# Substitutions in a nanobody against NuoE

The target is bacterial NADH-quinone oxidoreductase subunit NuoE: MAPVDHGHVIPLLQAIQTEYGYLPREVVVDVAARTAIPPSHLFGVATFYAQFHLEEHGRHSVRVCKGTACHVRGRQAIQEAINEELGIEPGETTEDRRFTLETVACLGTCFLAPVVMVDHDYYGTVNAGKVGDILSPYE

The starting nanobody is: QLQLVESGGGLVQAGGSLRLSCTASGSVEREGWFRQGPGKEREFVAYIYVGSGDTYYADSVKGRFTISRDNAKNTLYLQMNSLKSEDTAVYYCAAKRSEDDYKLVWGKGTRVTVSS

Structure prediction before any mutation:
């Protein structure tokens, strides 16, 4: 159930995130003041919906779907290849802010496993040797 | 290039039904439906292996939604029954052309709004 809102909070937060790449706390507070929306309401909506990032975030998100009920061979190798390619661990952002490697959640896509997501793009049945090729187009 | 065109979305009252269609312009190996609700990430709904006919469903839609395919028309269907407000989303057709094509191809989506 979405929080009760004033009809335009989601588009407002989306506009901020498009401009800054995430929702900087000081910007959200400033927008709250300018729009007479309580800051707690803006932050409540921002934390309810997964699309919003309240911490600094890379220009692209990378996720590996492990599936809690799926034991597909090679998923650990895919995760390790991504960690090595990006030089970071899950939850971290590359120094140039190109990628954030997000913590994994079950995406319900075991039928495509191993699945790598970059932003909204899904890559299914990925092998470890292709990780670099998959990530390279994302500036 | 493979193109996917969805149709059948609309406004429907809770408890009602809709049937979505997705026509593919070329061969696909696996095809399915995803959806994205307001302010949410895109989530899996259902898929079908074109050759074997095997189907899979997200737990949230099991027993209410049925995926099927008319291979002669290269058209994928999603029959949605007992619709709930939580089913409100843009529904996307997605397809994998072959084992060697890693990136899923997406349609532009069709909006389903379930009102109470």
């Amino acid at each position: 159930m979405a929080p009760v809102d004033h009809g335009h909070v989601i588009p407002l937060l989306q506009a901020i995130q498009t401009e800054y790449g995430y929702l900087p706390r000081e910007v959200v507070v400033d927008v709250a003041a300018r729009t007479a929306i309580p800051p707690s309401h803006l932050f409540g909506v921002a934390t309810f919906y997964a699309q919003f990032h309240l911490e600094e975030h890379g220009r692209h998100s990378v996720r590996v779907c492990k599936g809690t009920a799926c034991h597909v061979r090679g998923r650990q190798a895919i995760q390790e290849a991504i960690n090595e390619e990006l030089g970071i661990e899950p939850g971290e952002t590359t120094e140039d802010r190109r990628f954030t490697l997000e913590t994994v959640a079950c995406l319900g896509t075991c039928f495509l496993a191993p699945v790598v997501m970059v932003d909204h793009d899904y890559y299914g049945t990925v092998n470890a040797g292709k990780v670099g090729d998959i990530l390279s187009p994302y500036e | 290039q493979l193109q996917l065109v969805e149709s059948g979305g609309g406004l429907v009252q809770a408890g009602g039904s809709l049937r979505l269609s997705c026509t593919a312009s070329g061969s696909v190996e696996r095809e399915g439906w995803f959806r994205q609700g307001p302010g949410k990430e895109r989530e899996f709904v259902a898929y079908i292996y074109v050759g074997s006919g095997d189907t899979y469903y997200a737990d949230s839609v099991k027993g209410r939604f049925t995926i099927s395919r008319d291979n002669a028309k290269n058209t994928l269907y999603l029959q949605m029954n007992s619709l709930k407000s939580e089913d409100t989303a843009v529904y996307y057709c997605a397809a994998k052309r072959s084992e060697d094509d890693y990136k899923l191809v997406w349609g532009k989506g069709t909006r389903v709004t379930v009102s109470s």

The site joins a target loop carrying Thr109, Phe111 and Leu112 to a strand running from Asp121 to Gly124, with Thr125 and Lys130 beyond it. Binder Tyr102 and Leu104 start out paired with that strand through backbone hydrogen bonds. Numbering is sequential along each chain, not by an antibody scheme.

Every structure and binding outcome here is predicted by computation rather than measured. Each mutant is compared with the parent, the best design so far, and its substitutions carry forward only if it ranks higher.

1. What happens when binder Leu104 changes to Tyr? The mutant ranks lower. Leucine rests against target Leu112 and Tyr122 and pairs with the Tyr122 backbone. The mutant has no reliable modelled placement, so contacts cannot explain the drop.

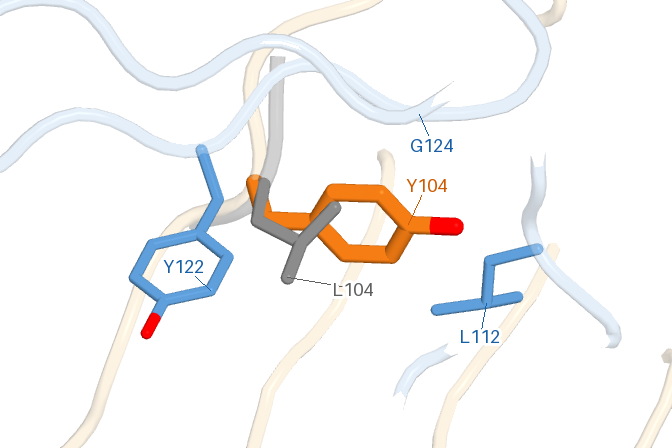
Leu104 to Tyr, with the old side chain gray, the new one orange, and target Leu112, Tyr122 and Gly124 blue. The close-ups each come from a single predicted structure, whose polar contacts are dashed; some don't hold up in repeat predictions, and the text doesn't count them.

2. How do binder Val28 to Thr, Arg30 to Tyr and Lys96 to Phe fare together? They rank about level with the parent. Both new rings reach target Leu112, but hydrogen bonds to target Thr125 and the Phe111 backbone disappear, perhaps cancelling the gain. Position 28 makes no consistent contact either way.

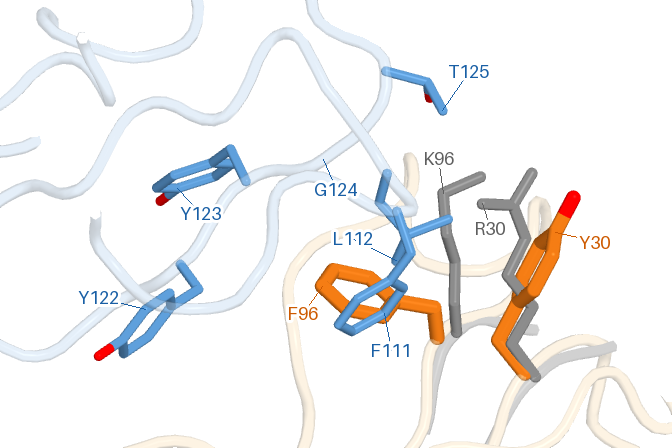
Lys96 to Phe and Arg30 to Tyr near target Phe111, Leu112 and Thr125.

3. What about binder Arg30 to Tyr, Lys96 to Thr and Tyr102 to Val? This combination ranks lower. All the original residues form hydrogen bonds with the target, and Tyr102 also lies against target Tyr123, Thr125, Val126 and Lys130. The mutant's placement is uncertain, and no single substitution can be blamed.

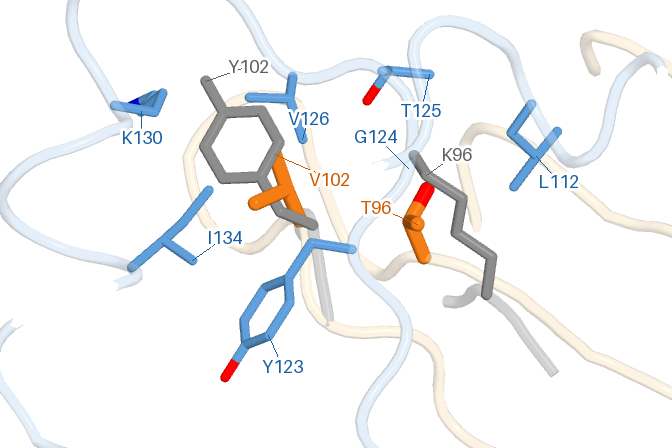
Tyr102 to Val and Lys96 to Thr beside target Tyr123, Thr125 and Lys130.

4. Where does binder Tyr49 to Leu with Lys103 to Leu rank? About where the parent does. Position 49 loses its hydrogen bond to the target Phe111 backbone. Leu103 still touches target Asp121 and Tyr123 but cannot form lysine's salt bridge to Asp121. Neither polar link appears essential.

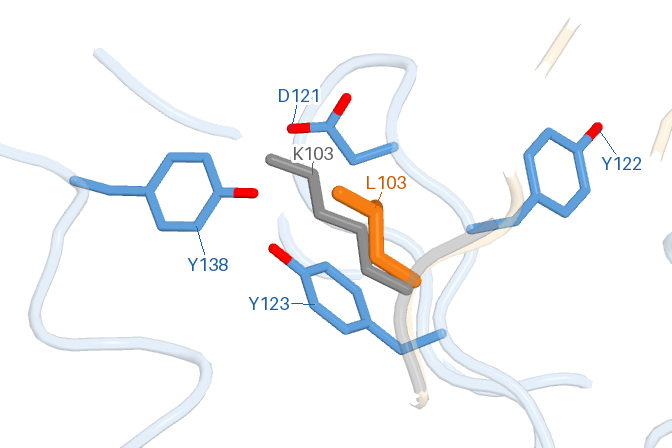
Lys103 to Leu beside target Asp121 and Tyr123.

5. What follows from binder Arg30 to Tyr, Tyr47 to Phe and Lys103 to Tyr? The result ranks lower. In the parent, positions 30 and 47 engage target Phe111, while Lys103 pairs with target Asp121. No dependable arrangement emerges for the mutant, leaving the cause open.

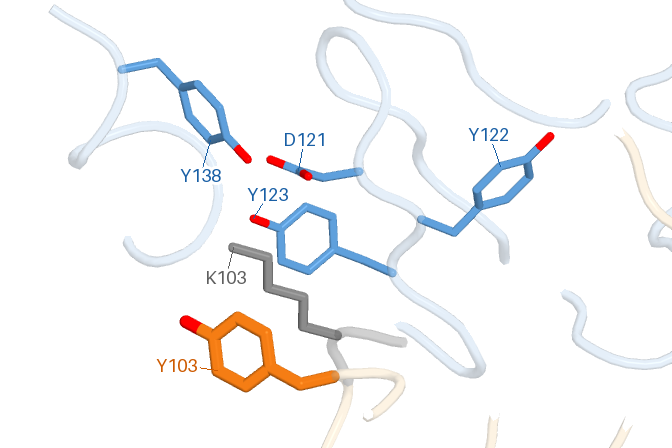
Lys103 to Tyr near target Asp121 and Tyr123.

6. How does binder Tyr47 to Asp compare? The ranking is essentially unchanged. Aspartate still touches target Phe111, although the binder shifts, its Phe44 leaving target Gly108 and its Tyr49 losing the bond to Phe111. This parent seems not to need a ring at 47.

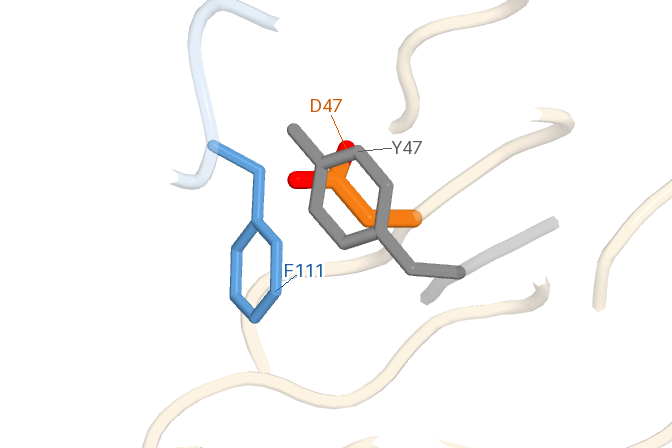
Tyr47 to Asp beside target Phe111.

7. What comes of binder Tyr47 to Phe with Tyr49 to Asn? The mutant ranks higher and becomes the parent. Phe47 stays against target Phe111, Asn49 gives up tyrosine's hydrogen bond and makes no lasting contact, and binder Lys96 now touches target Gly124. A ring without a hydroxyl may suit nonpolar Phe111, but the substitutions' effects cannot be separated.

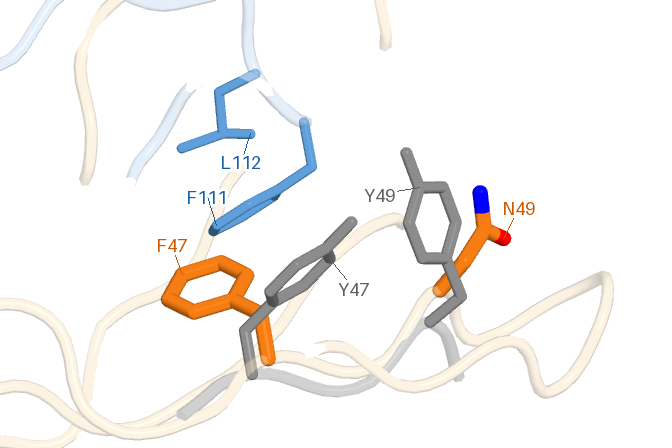
Tyr47 to Phe and Tyr49 to Asn near target Phe111 and Leu112.

8. How do binder Phe47 to Trp, Tyr102 to Gln and Leu104 to Tyr fare? Together they rank far lower. They alter a contact with target Phe111 and both residues that pair with the target strand. Without a trustworthy model of the complex, the responsible change is unknown.

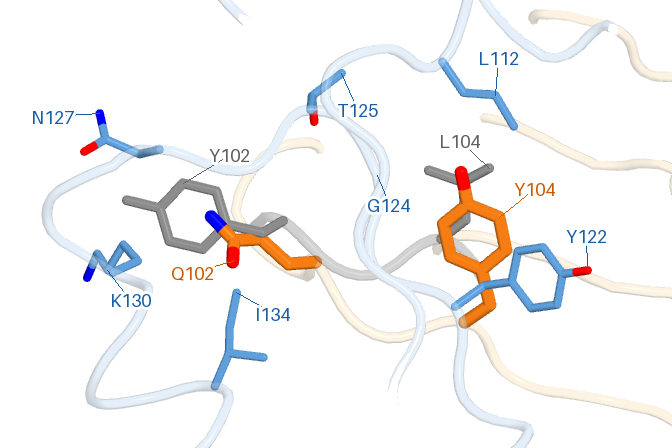
Tyr102 to Gln and Leu104 to Tyr near target Tyr122, Gly124 and Lys130.

9. What does binder Arg30 to Tyr do alone? It ranks higher and is carried forward. Arginine's hydrogen bond to the target Phe111 backbone gives way to ring packing against Phe111 and Leu112. Covering this hydrophobic pair probably outweighs the lost bond, a benefit that other residues may have masked in the earlier combinations.

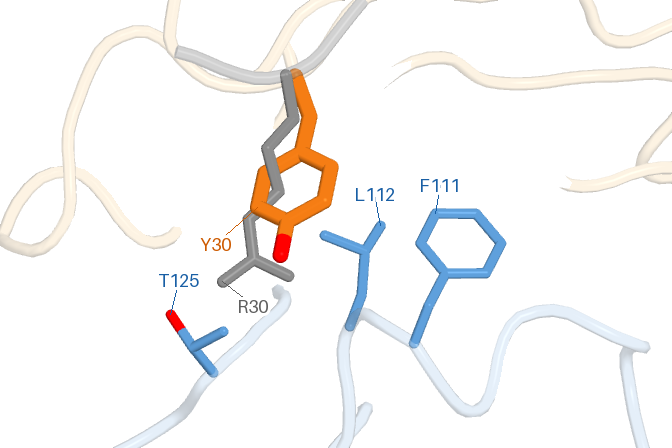
Arg30 to Tyr beside target Phe111 and Leu112.

10. Where do binder Val28 to Thr, Lys96 to Trp and Leu104 to Tyr land? They roughly tie with the parent. Trp96 adds contact with target Leu112 and hydrogen bonds to the Gly124 backbone instead of Thr125. Tyr104 packs more widely and bonds to target Thr109, while Thr28 stays uninvolved. Binder Tyr102, however, loses contact with target Tyr123, Val126 and Asn127, possibly offsetting the gains.

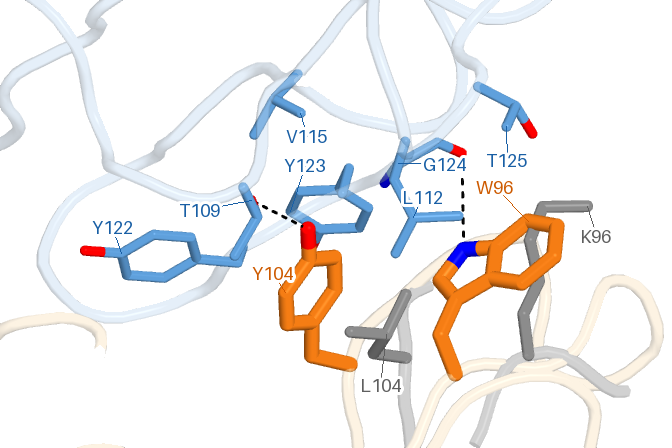
Leu104 to Tyr and Lys96 to Trp among target Thr109, Leu112, Tyr122 and Gly124.

11. How does binder Leu104 to Tyr fare alone in this parent? It ranks far lower. Tyrosine keeps the backbone pairing with target Tyr122 and reaches Leu112, but makes no bond to Thr109. Binder Tyr30 loses its packing with target Phe111, as does binder Lys96 with target Gly124 and Thr125, suggesting that the larger ring disturbs its neighbours here.

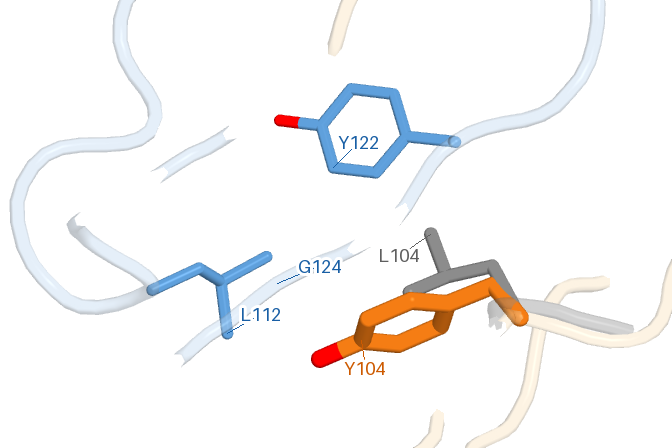
Leu104 to Tyr beside target Leu112, Tyr122 and Gly124.

12. And binder Lys96 to Trp alone? The ranking hardly moves. Tryptophan again reaches target Leu112 and bonds to the Gly124 backbone, while binder Tyr102 loses target Val126 and Asn127. The bulky residues at 96 and 102 may compete for room.

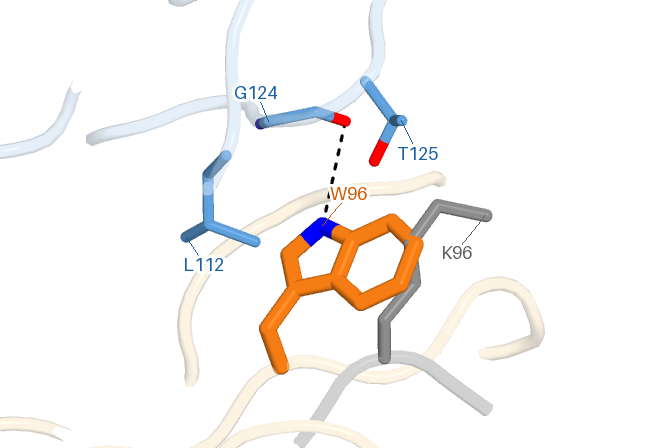
Lys96 to Trp beside target Leu112, Gly124 and Thr125.

13. What results from binder Phe47 to Ile with Tyr102 to Asp? The pair ranks lower. Ile47 still meets target Phe111. Asp102 keeps the backbone bond to target Gly124 and forms a salt bridge with Lys130, but retains only Tyr123 among tyrosine's packing partners. The charge pair may not repay the loss of the two rings.

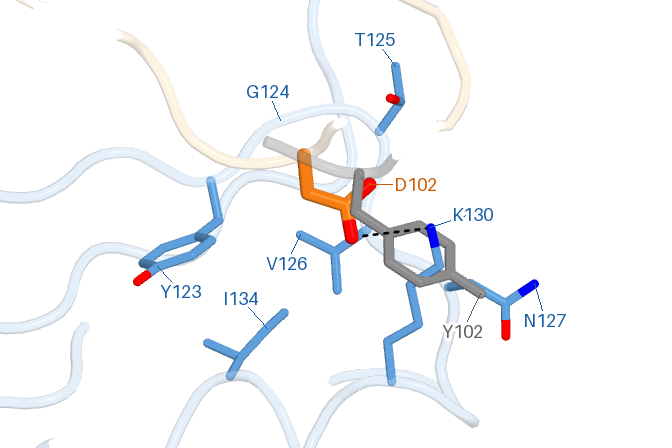
Tyr102 to Asp near target Tyr123, Gly124 and Lys130.

14. How do binder Tyr56 to Ile and Glu99 to Tyr rank? Lower than the parent. Ile56 touches target Phe111 as tyrosine does, and Tyr99 turns a glancing contact with target Thr125 into packing and a backbone hydrogen bond. Binder Phe47 gains target Leu112, but binder Phe44 loses Phe111, so poorer enclosure of that ring may contribute.

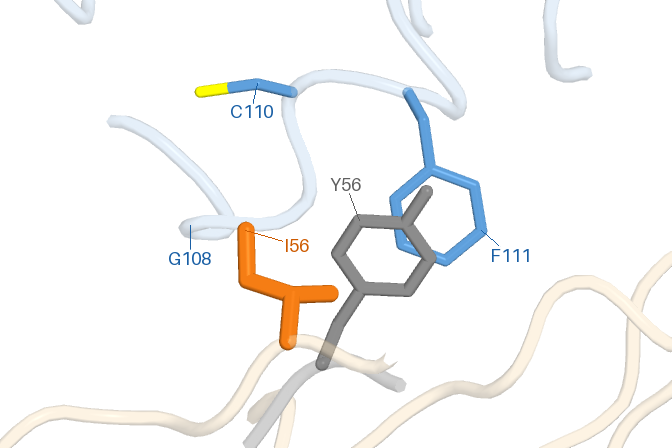
Tyr56 to Ile near target Gly108, Cys110 and Phe111.

15. What about binder Lys96 to Trp, Tyr102 to Ala and Leu104 to Tyr? This mutant ranks higher and becomes the parent. Trp96 covers target Leu112, Gly124 and Thr125 and bonds to the Gly124 backbone. Tyr104 bonds to target Thr109 and spreads beyond Tyr122 onto Leu112 and Tyr123. Ala102 sheds tyrosine's packing but keeps its backbone bond to target Gly124. Mutant 10 differs only here and at the noncontacting position 28, so alanine plausibly lets the two new rings settle.

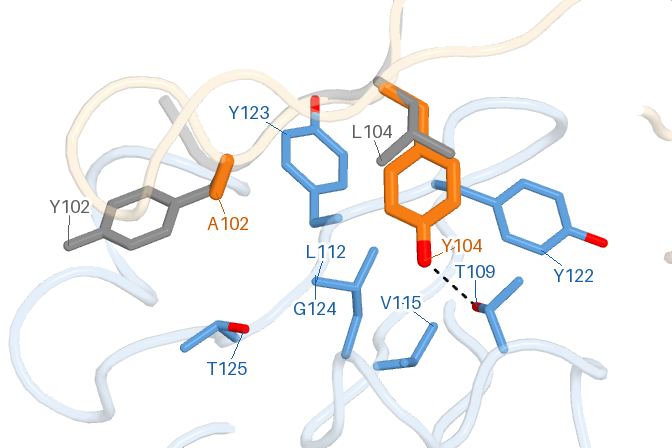
Tyr102 to Ala and Leu104 to Tyr near target Thr109, Tyr122 and Gly124.

16. What follows from binder Tyr30 to Trp, Trp96 to Leu and Asp100 to Ser? The design ranks far lower. Trp30 retains target Phe111 and Leu112, but Leu96 keeps only Leu112, losing Gly124 and Thr125. Ser100 replaces a salt bridge to target Lys130 with a backbone hydrogen bond. The losses at 96 and 100 are plausible causes, though neither is isolated.

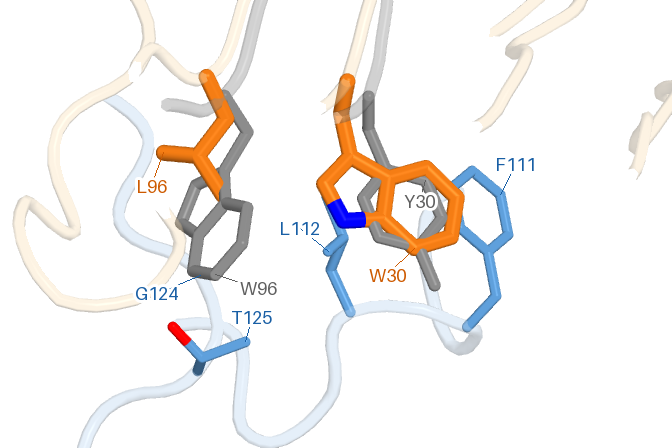
Trp96 to Leu and Tyr30 to Trp near target Phe111, Leu112 and Gly124.

17. How does binder Tyr104 to His compare? Histidine ranks far lower. It holds on to target Tyr122 but loses the Thr109 hydrogen bond and the packing with Thr109, Leu112 and Tyr123. The smaller, more polar ring apparently cannot span loop and strand.

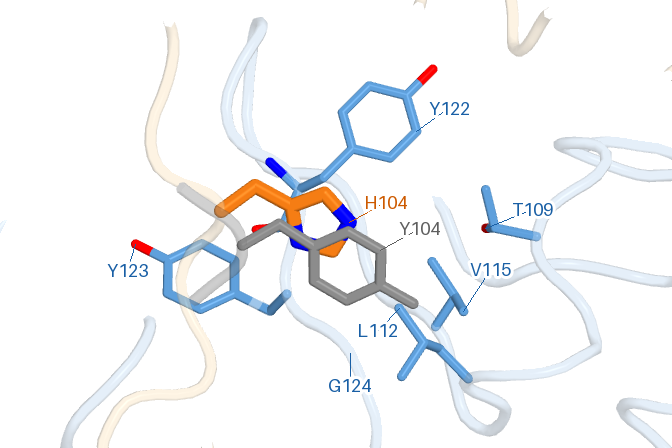
Tyr104 to His among target Thr109, Leu112, Tyr122 and Tyr123.

The best design is mutant 15, which differs from the start by Tyr30, Phe47, Asn49, Trp96, Ala102 and Tyr104. It ranks far higher than the starting nanobody, and its interface is predicted with moderate confidence.

Its sequence is: QLQLVESGGGLVQAGGSLRLSCTASGSVEYEGWFRQGPGKEREFVAFINVGSGDTYYADSVKGRFTISRDNAKNTLYLQMNSLKSEDTAVYYCAAWRSEDDAKYVWGKGTRVTVSS

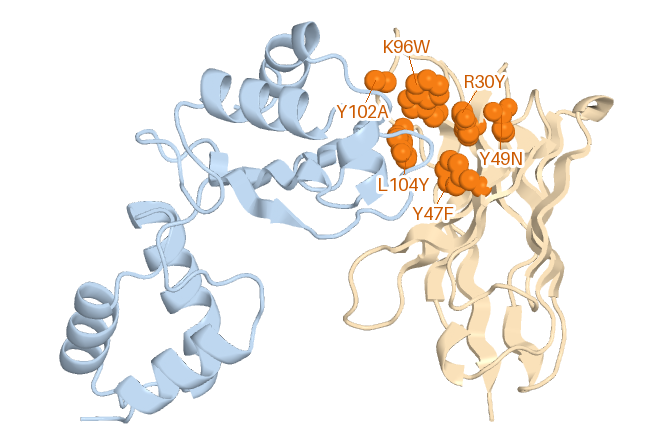
The final complex, with the target pale blue, the binder pale orange and side chains that differ from the start as orange spheres.

The predictions favor aromatic cover for the target's hydrophobic loop. Binder Tyr30, Phe44, Phe47 and Tyr56 surround target Phe111, with the clearest evidence for tyrosine at 30, which also reaches Leu112. Along the strand, they favor backbone pairing from binder positions 102 and 104 to target Gly124 and Tyr122, with binder Phe34 and Trp106 also against Tyr122.

At binder positions 96 and 104, the predictions favor large rings that both pack and hydrogen bond: Trp96 to target Gly124 and Tyr104 to target Thr109, together with a small Ala102. Binder Glu41, Asp100 and Lys103 form modelled salt bridges to target Arg63, Lys130 and Asp121, respectively, though none is shown to be essential. The changes to avoid are Tyr104 without Trp96, histidine in place of Tyr104, and combinations that give up packing around target Gly124 and Thr125.